# A nanobody against ribosomal protein uL13

The target is large ribosomal subunit protein uL13 from Prochlorococcus marinus.

Target sequence: MNKTITPSLETIERNWFLVDAKDKTLGRLATEIATVLRGKNKPTFTPHLDTGDFVIVVNAEKVEVTGKKASQKLYRRHSGRPGGMKIEKFESLQERIPERIIEQAVKGMLPHNSLGRQQFKKLKVYKGADHPHAAQNPVLLNS

Starting nanobody, numbered sequentially along the chain: DVQLVESGGGLVQPGGSLRLSCAASESLSSDWVLAWYRQGPGEQRELVAVIFPYDITEYADSVKGRFTISRDNAKNMVYLLMSNLRPEDTAVYYCNRAGWEPWGQGTQVTVSS

The predicted pose of the binder on its target:
């Protein structure tokens, strides 16, 4: 059977999952998140339709990042304005915005088109343990 | 979509070194997650090394300290430098964007014992 049986957008059920980044390596974390965002863990998955779920990540500041080069290299960032390019060390970036480390890793695993941008919007990353989504009754992913 | 072609495999003695190359059909983006995988005889494909944005790298436990993944965006290349090779490293090695399904032909690495 072809897995491309296309569900209606109106019938897509979207769940909310909670992931604790504490003591997880970036690769394991990003892979788990991307799989859920893309909906690859669901029988309704199709490569051209967003069937994925929402993912909340807490404790982003506690994700394990490896690689000596990651801590020493200077990195550019874009502010979205003309002349908005900035340069900083990875250690400073991680201390200032740990959420971005996780977000960029996940984004790099998603399609680089409108579908991927839709999937990425379902990712909610938080530096500490708190998040504002209790009303969504998120389910812990991989306790 | 970008196409990635593996090369550089071959026969090598235990303890030897080999550098695998992966040529991309278009410019590599620093935003991409790129990885090397391998599949031994009768085994499932396993992740060997991955490079993330900000050049964060991660390795399978079995290759830590022996393998190094790198990328050269100016040359559209991803590399896997393998050192202190062991017979259990014998496999077909694949380069791909992490999470993507189309696989290339791979490149065979054989470590004779």
């Amino acid at each position: 059977m072809n897995k491309t049986i296309t569900p209606s957008l109106e019938t897509i059920e979207r769940n909310w999952f909670l992931v604790d980044a504490k003591d997880k390596t970036l690769g394991r974390l990003a892979t788990e998140i991307a799989t859920v965002l893309r909906g690859k863990n669901k029988p309704t998955f199709t490569p051209h339709l967003d069937t994925g779920d929402f993912v909340i990540v807490v404790n982003a500041e506690k994700v394990e990042v490896t690689g000596k080069k990651a801590s020493q290299k200077l990195y550019r960032r874009h502010s979205g304005r003309p002349g908005g390019m900035k340069i900083e060390k990875f250690e400073s970036l991680q201390e200032r915005i740990p959420e971005r480390i996780i977000e960029q890793a996940v984004k790099g695993m998603l399609p680089h088109n409108s579908l991927g941008r839709q999937q990425f919007k379902k990712l909610k990353v938080y530096k500490g343990a708190d998040h504002p989504h209790a009303a969504q009754n998120p389910v812990l992913l991989n306790s | 979509d970008v196409q990635l072609v593996e090369s550089g495999g071959g026969l090598v003695q235990p303890g030897g070194s080999l550098r695998l190359s992966c040529a991309a059909s278009e410019s590599l983006s620093s935003d991409w997650v790129l990885a090397w995988y391998r599949q031994g005889p009768g085994e499932q494909r396993e992740l060997v090394a991955v490079i993330f944005p900000y050049d964060i790298t991660e390795y399978a436990d079995s290759v830590k300290g022996r393998f190094t993944i790198s990328r050269d965006n100016a040359k559209n290349m991803v590399y896997l430098l393998m050192s202190n090779l062991r017979p259990e490293d014998t496999a077909v090695y694949y380069c791909n964007r992490a999470g993507w399904e189309p696989w290339g032909q791979g490149t065979q690495v054989t470590v004779s014992s």

The structures and binding effects described here are computed, and however reasonable they look, none has been measured.

## CDR1 and CDR2

Problem: Binder residue D31, in CDR1, only grazes target Q104, G108 and H112. What does D31->L do?

Solution: It ranks far lower than the starting design, which stays the reference, the best design so far. The variant has no reliable pose. The sparse contacts do not explain this, though a hydrophobic side chain may be ill suited to the edge of the interface.

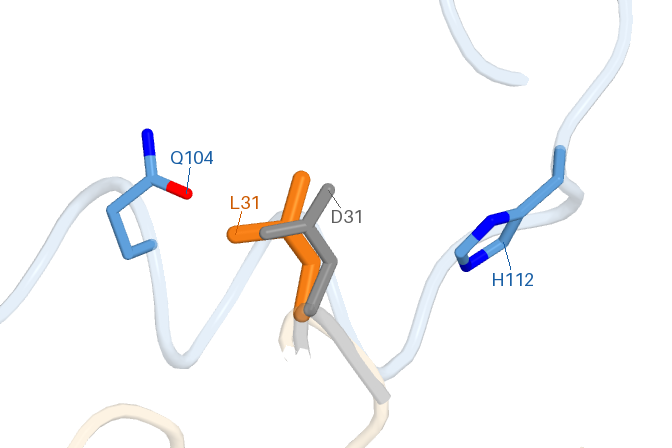
D31->L laid onto the earlier pose near target Q104 and H112, with the old side chain gray, the new one orange and target residues blue. Here and below, any dashes link polar atoms that lie close in one sampled model; the text follows the consensus of the predictions, so the two can differ.

Problem: In CDR2, binder I56 rests against target L26, V65, A70 and F90. How does I56->A fare?

Solution: The substitution is predicted to destabilize the complex. The binder shifts, A56 meets target R76 instead, and binder F52 and P53 lose their contacts with target M109 and Q104, respectively. Alanine is probably too small to fill the hydrophobic patch that isoleucine covers.

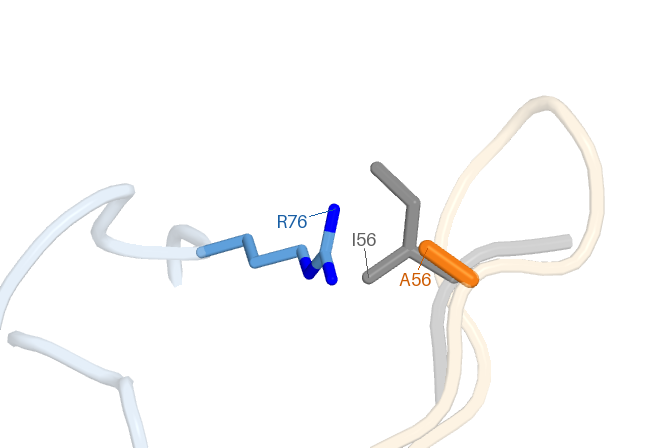
I56->A with target R76, the old binder laid onto the new pose.

Problem: Binder P53, also in CDR2, lies against target Q104. What follows from P53->L?

Solution: The variant ranks lower. Leucine still reaches Q104, but the pose moves: binder Y54 loses target I101 and Q104, and binder I56 loses target L26. Proline restricts the backbone, so it may hold the loop in a shape that positions its neighbors.

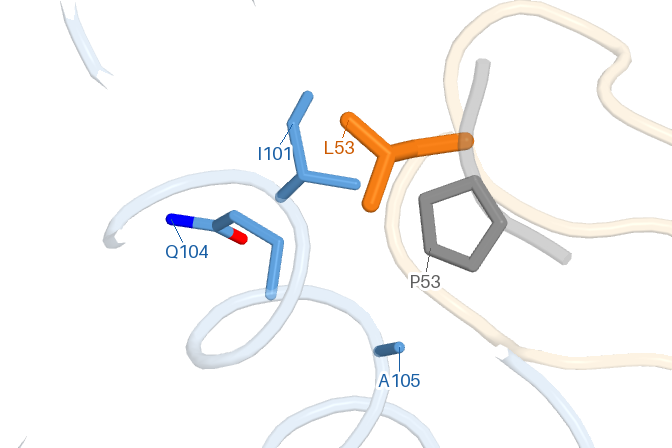
P53->L with target I101, Q104 and A105.

Problem: Binder D31 has only glancing contact with target Q104, G108 and H112. What about D31->Q, which is polar but uncharged?

Solution: The ranking is essentially unchanged, and the reference stays. Glutamine brushes the same residues. The negative charge seems dispensable, and this position appears to accept a polar side chain more readily than leucine.

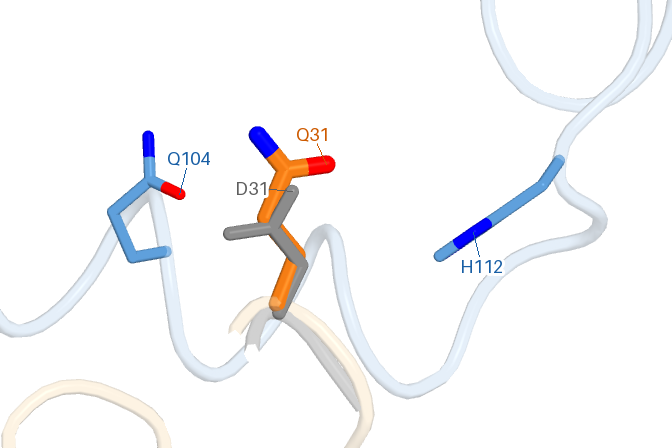
D31->Q with target Q104 and H112.

Problem: Binder D55, in CDR2, lies against target K73 and forms a salt bridge with it. What is the effect of D55->G?

Solution: This is expected to hurt badly, and no dependable pose emerges. Glycine removes the charge that pairs with the lysine and also makes the backbone more flexible. Either could contribute to the loss.

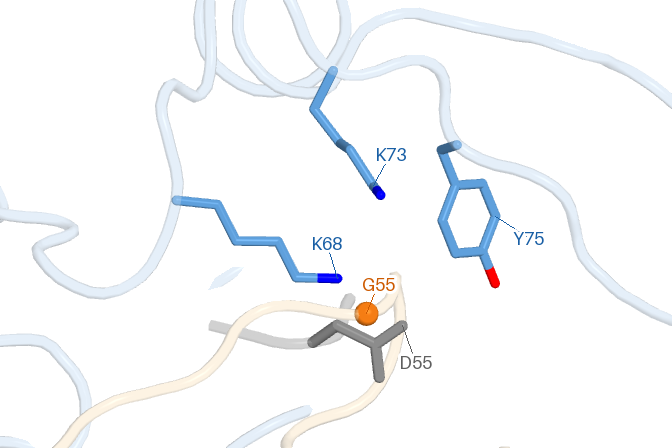
D55->G with target K68, K73 and Y75.

Problem: Binder F52, in CDR2, sits on the helical target residues L26, G27, A105 and M109. Can F52->H take over that role?

Solution: The variant ranks far lower, and its placement on the target is uncertain. Histidine keeps a flat ring, but a smaller and more polar one. This largely nonpolar surface probably offers its nitrogens little to replace the water they would give up.

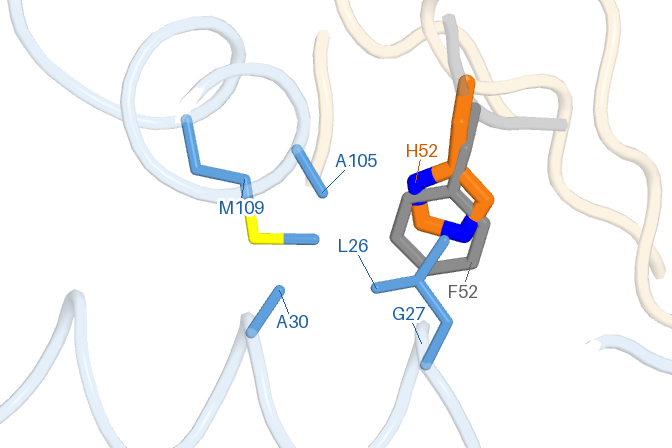
F52->H with target L26, G27, A30, A105 and M109.

Problem: The partner of binder P53 is target Q104. How does the beta-branched side chain of P53->I do there?

Solution: It is predicted to destabilize the complex, and the variant finds no convincing pose. With leucine and isoleucine both ranking below proline, the likely requirement is proline's compact shape or constrained backbone, which extra hydrophobic bulk cannot supply.

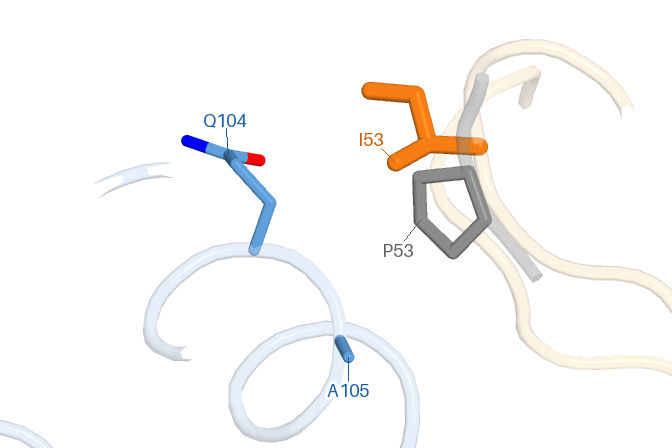
P53->I with target Q104 and A105.

## Around target H112 and Y75

Problem: Binder W32, in CDR1, presses against target H112 and hydrogen-bonds to it. What happens with W32->R?

Solution: The variant ranks about level with the reference and is not kept. Arginine still lies against H112, but the hydrogen bond is gone, as is the one from binder R97 to H112. These bonds apparently matter little, provided a side chain still covers the histidine.

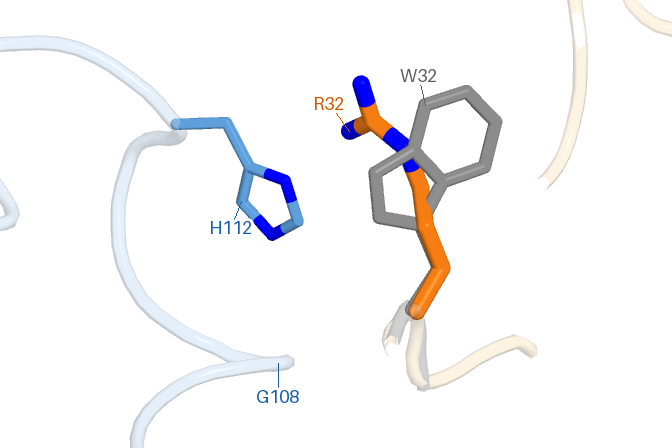
W32->R with target G108 and H112.

Problem: Against the same packing and hydrogen bond between binder W32 and target H112, how does W32->Y compare?

Solution: It is predicted to stabilize the complex and becomes the reference. Y32 packs against H112 without the hydrogen bond, and binder F52 loses touch with target M109. The contacts do not account for the gain, although a smaller aromatic ring may fit more comfortably beside the histidine.

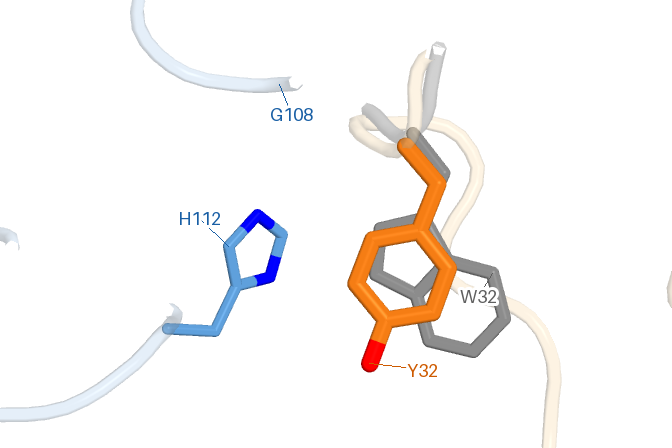
W32->Y with target G108 and H112.

Problem: In this reference, binder Y54 of CDR2 nestles among target Y75, F90, L93, R100, I101 and Q104, with a backbone hydrogen bond to Y75. What does Y54->Q do?

Solution: A large loss in predicted binding follows. The pose moves and Q54 makes no lasting contact with the target. In CDR3, binder R97 and W100 lose their hydrogen bonds to the backbone of target L110 and M109, respectively. Flexible glutamine probably cannot reproduce tyrosine's fit in this pocket, which seems to anchor the wider interface.

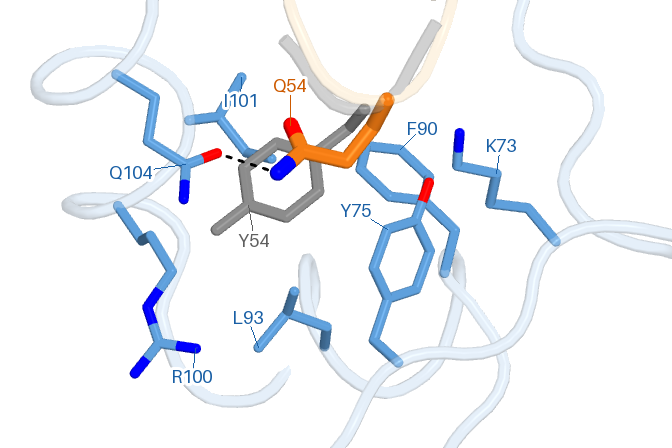
Y54->Q with target K73, Y75, F90, L93, R100, I101 and Q104.

Problem: Binder D31 still only skims target Q104, G108 and H112. What if D31->G removes the side chain?

Solution: The substitution is expected to help, and it joins Y32 in the reference. Glycine has the same faint contacts, so no new interaction explains the result. It may let CDR1 adopt a backbone shape that is harder for aspartate, glutamine or leucine.

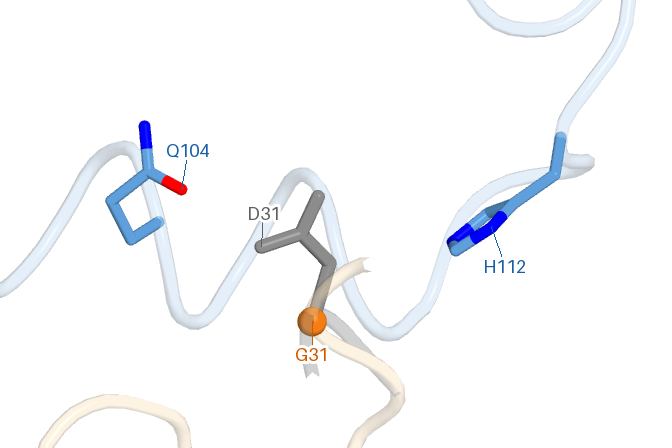
D31->G with target Q104 and H112.

Problem: Binder Y54 keeps its backbone hydrogen bond to target Y75 and its packing there and on F90, L93, R100, I101 and Q104. What comes of Y54->F, which removes only the hydroxyl?

Solution: The variant ranks far below the reference. The binder shifts, leaving F54 without a stable target contact. Neither a polar side chain nor a plain ring has replaced tyrosine, which suggests that ring and hydroxyl are needed together. The contacts reveal no specific partner for the hydroxyl, however.

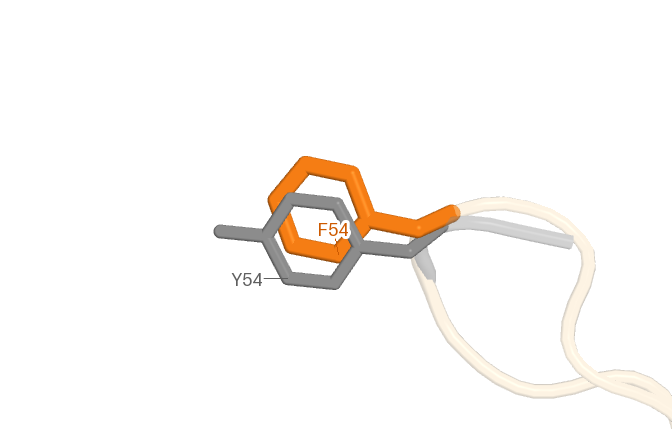
Y54->F, with the old binder laid onto the new pose and no target residues drawn.

## Around target G27 and M109

Problem: Binder E58, in CDR2, hydrogen-bonds to the backbone of target L26 and G27. How does E58->L fare?

Solution: It is predicted to destabilize the complex severely, and no trustworthy pose remains. Backbone NH groups at the start of a helix are natural partners for a carboxylate. Leucine cannot accept hydrogen bonds with its side chain and would probably leave them unsatisfied.

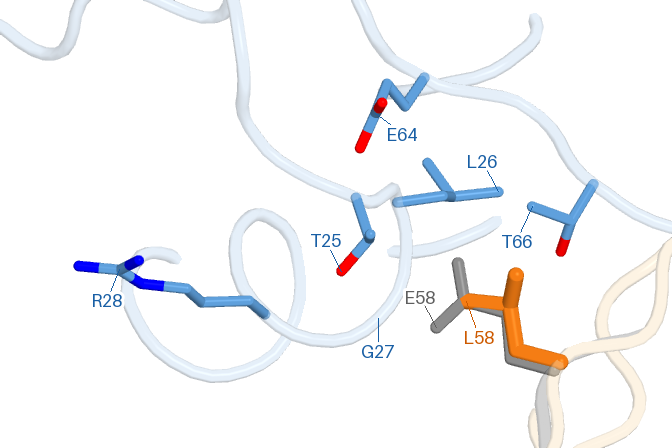
E58->L laid onto the earlier pose, with target T25, L26, G27, R28, E64 and T66.

Problem: In CDR3, binder A98 now makes only slight contact with target M109. What does the larger side chain of A98->F do?

Solution: This variant ranks higher and becomes the reference, carrying G31 and Y32 with it. F98 packs against both G27 and M109 of the target. Glycine leaves an open patch on the helix, and the ring likely fills that space while gaining nonpolar contact with the methionine.

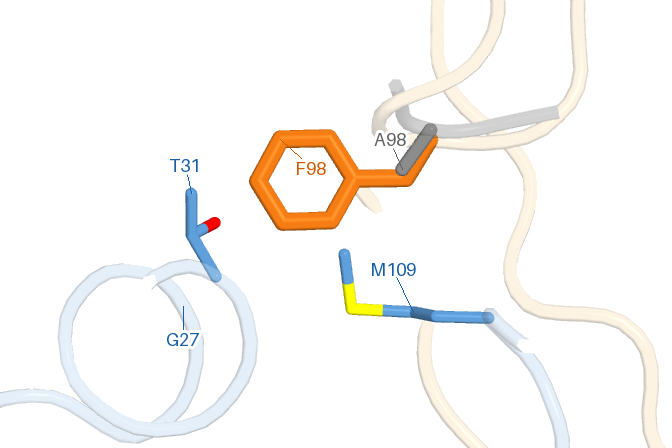
A98->F with target G27, T31 and M109.

Problem: Binder F52 now rests on target L26, G27 and A105. What does adding a hydroxyl through F52->Y bring?

Solution: It is expected to hurt a great deal. Y52 touches target G27 and M109 but no longer L26 or A105. Binder Y54 gains target I101, yet binder E58 loses its hydrogen bond to the target L26 backbone and binder F98 comes away from target G27. As with histidine, a polar group seems unwelcome here, and the longer side chain may also displace its neighbors.

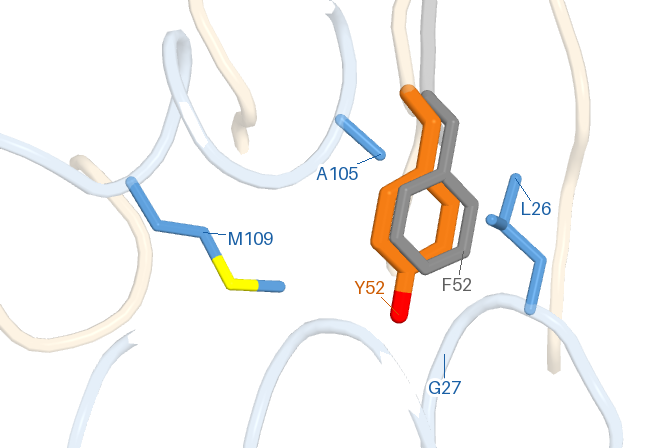
F52->Y with target L26, G27, A105 and M109.

Problem: Binder F98 covers target G27 and M109. What is the result of F98->Y?

Solution: The variant ranks far lower and has no well-defined pose, so F98 stays. The site favors phenylalanine over alanine, but may have neither room nor a hydrogen-bonding partner for an added hydroxyl.

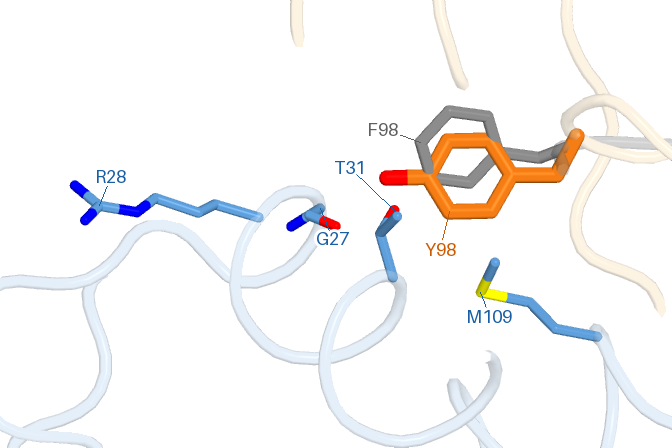
F98->Y laid onto the earlier pose, with target G27, R28, T31 and M109.

## The resulting interface

The best design overall carries D31->G + W32->Y + A98->F. It ranks far above the starting nanobody, and its interface is predicted with confidence.

Final sequence: DVQLVESGGGLVQPGGSLRLSCAASESLSSGYVLAWYRQGPGEQRELVAVIFPYDITEYADSVKGRFTISRDNAKNMVYLLMSNLRPEDTAVYYCNRFGWEPWGQGTQVTVSS

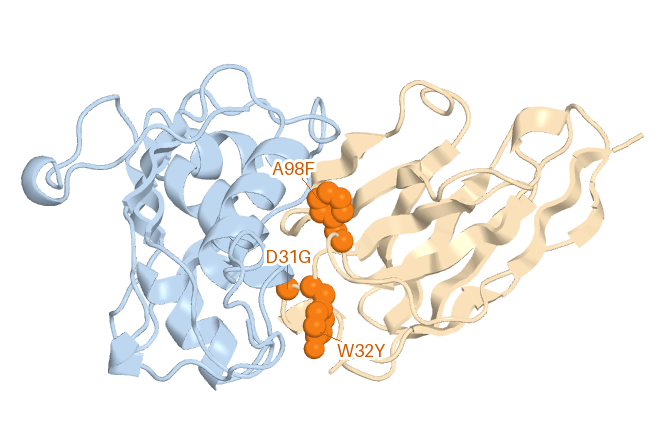
The whole final complex, with the target pale blue, the binder pale orange and the side chains that differ from the start as orange spheres.

## What this target wants

The predictions favor a binder that keeps its CDR2 intact. Nonpolar F52 covers target L26, G27 and A105, and I56 supplies hydrophobic bulk against target L26, V65 and F90. Between them, P53 probably sets the loop's shape, and Y54 occupies the pocket around target Y75, F90 and L93. The binder's acidic residues have specific partners: D55 pairs with target K73, and E58 with the target backbone at L26 and G27.

In the other loops, the predictions favor glycine at binder position 31, tyrosine at 32 against target H112, and phenylalanine at 98 over target G27 and M109. Binder V33, T57, R97 and W100 also contact the target in the model, but no trial tests them.

The changes to avoid, by these predictions, are leucine at binder position 31, polar rings at 52 or 98, bulky aliphatic residues at 53, a small side chain at 56, and loss of the acids at 55 or 58. Even similar aromatic residues are not interchangeable here: the modelled complex favors tyrosine at 54 and phenylalanine at 52 and 98.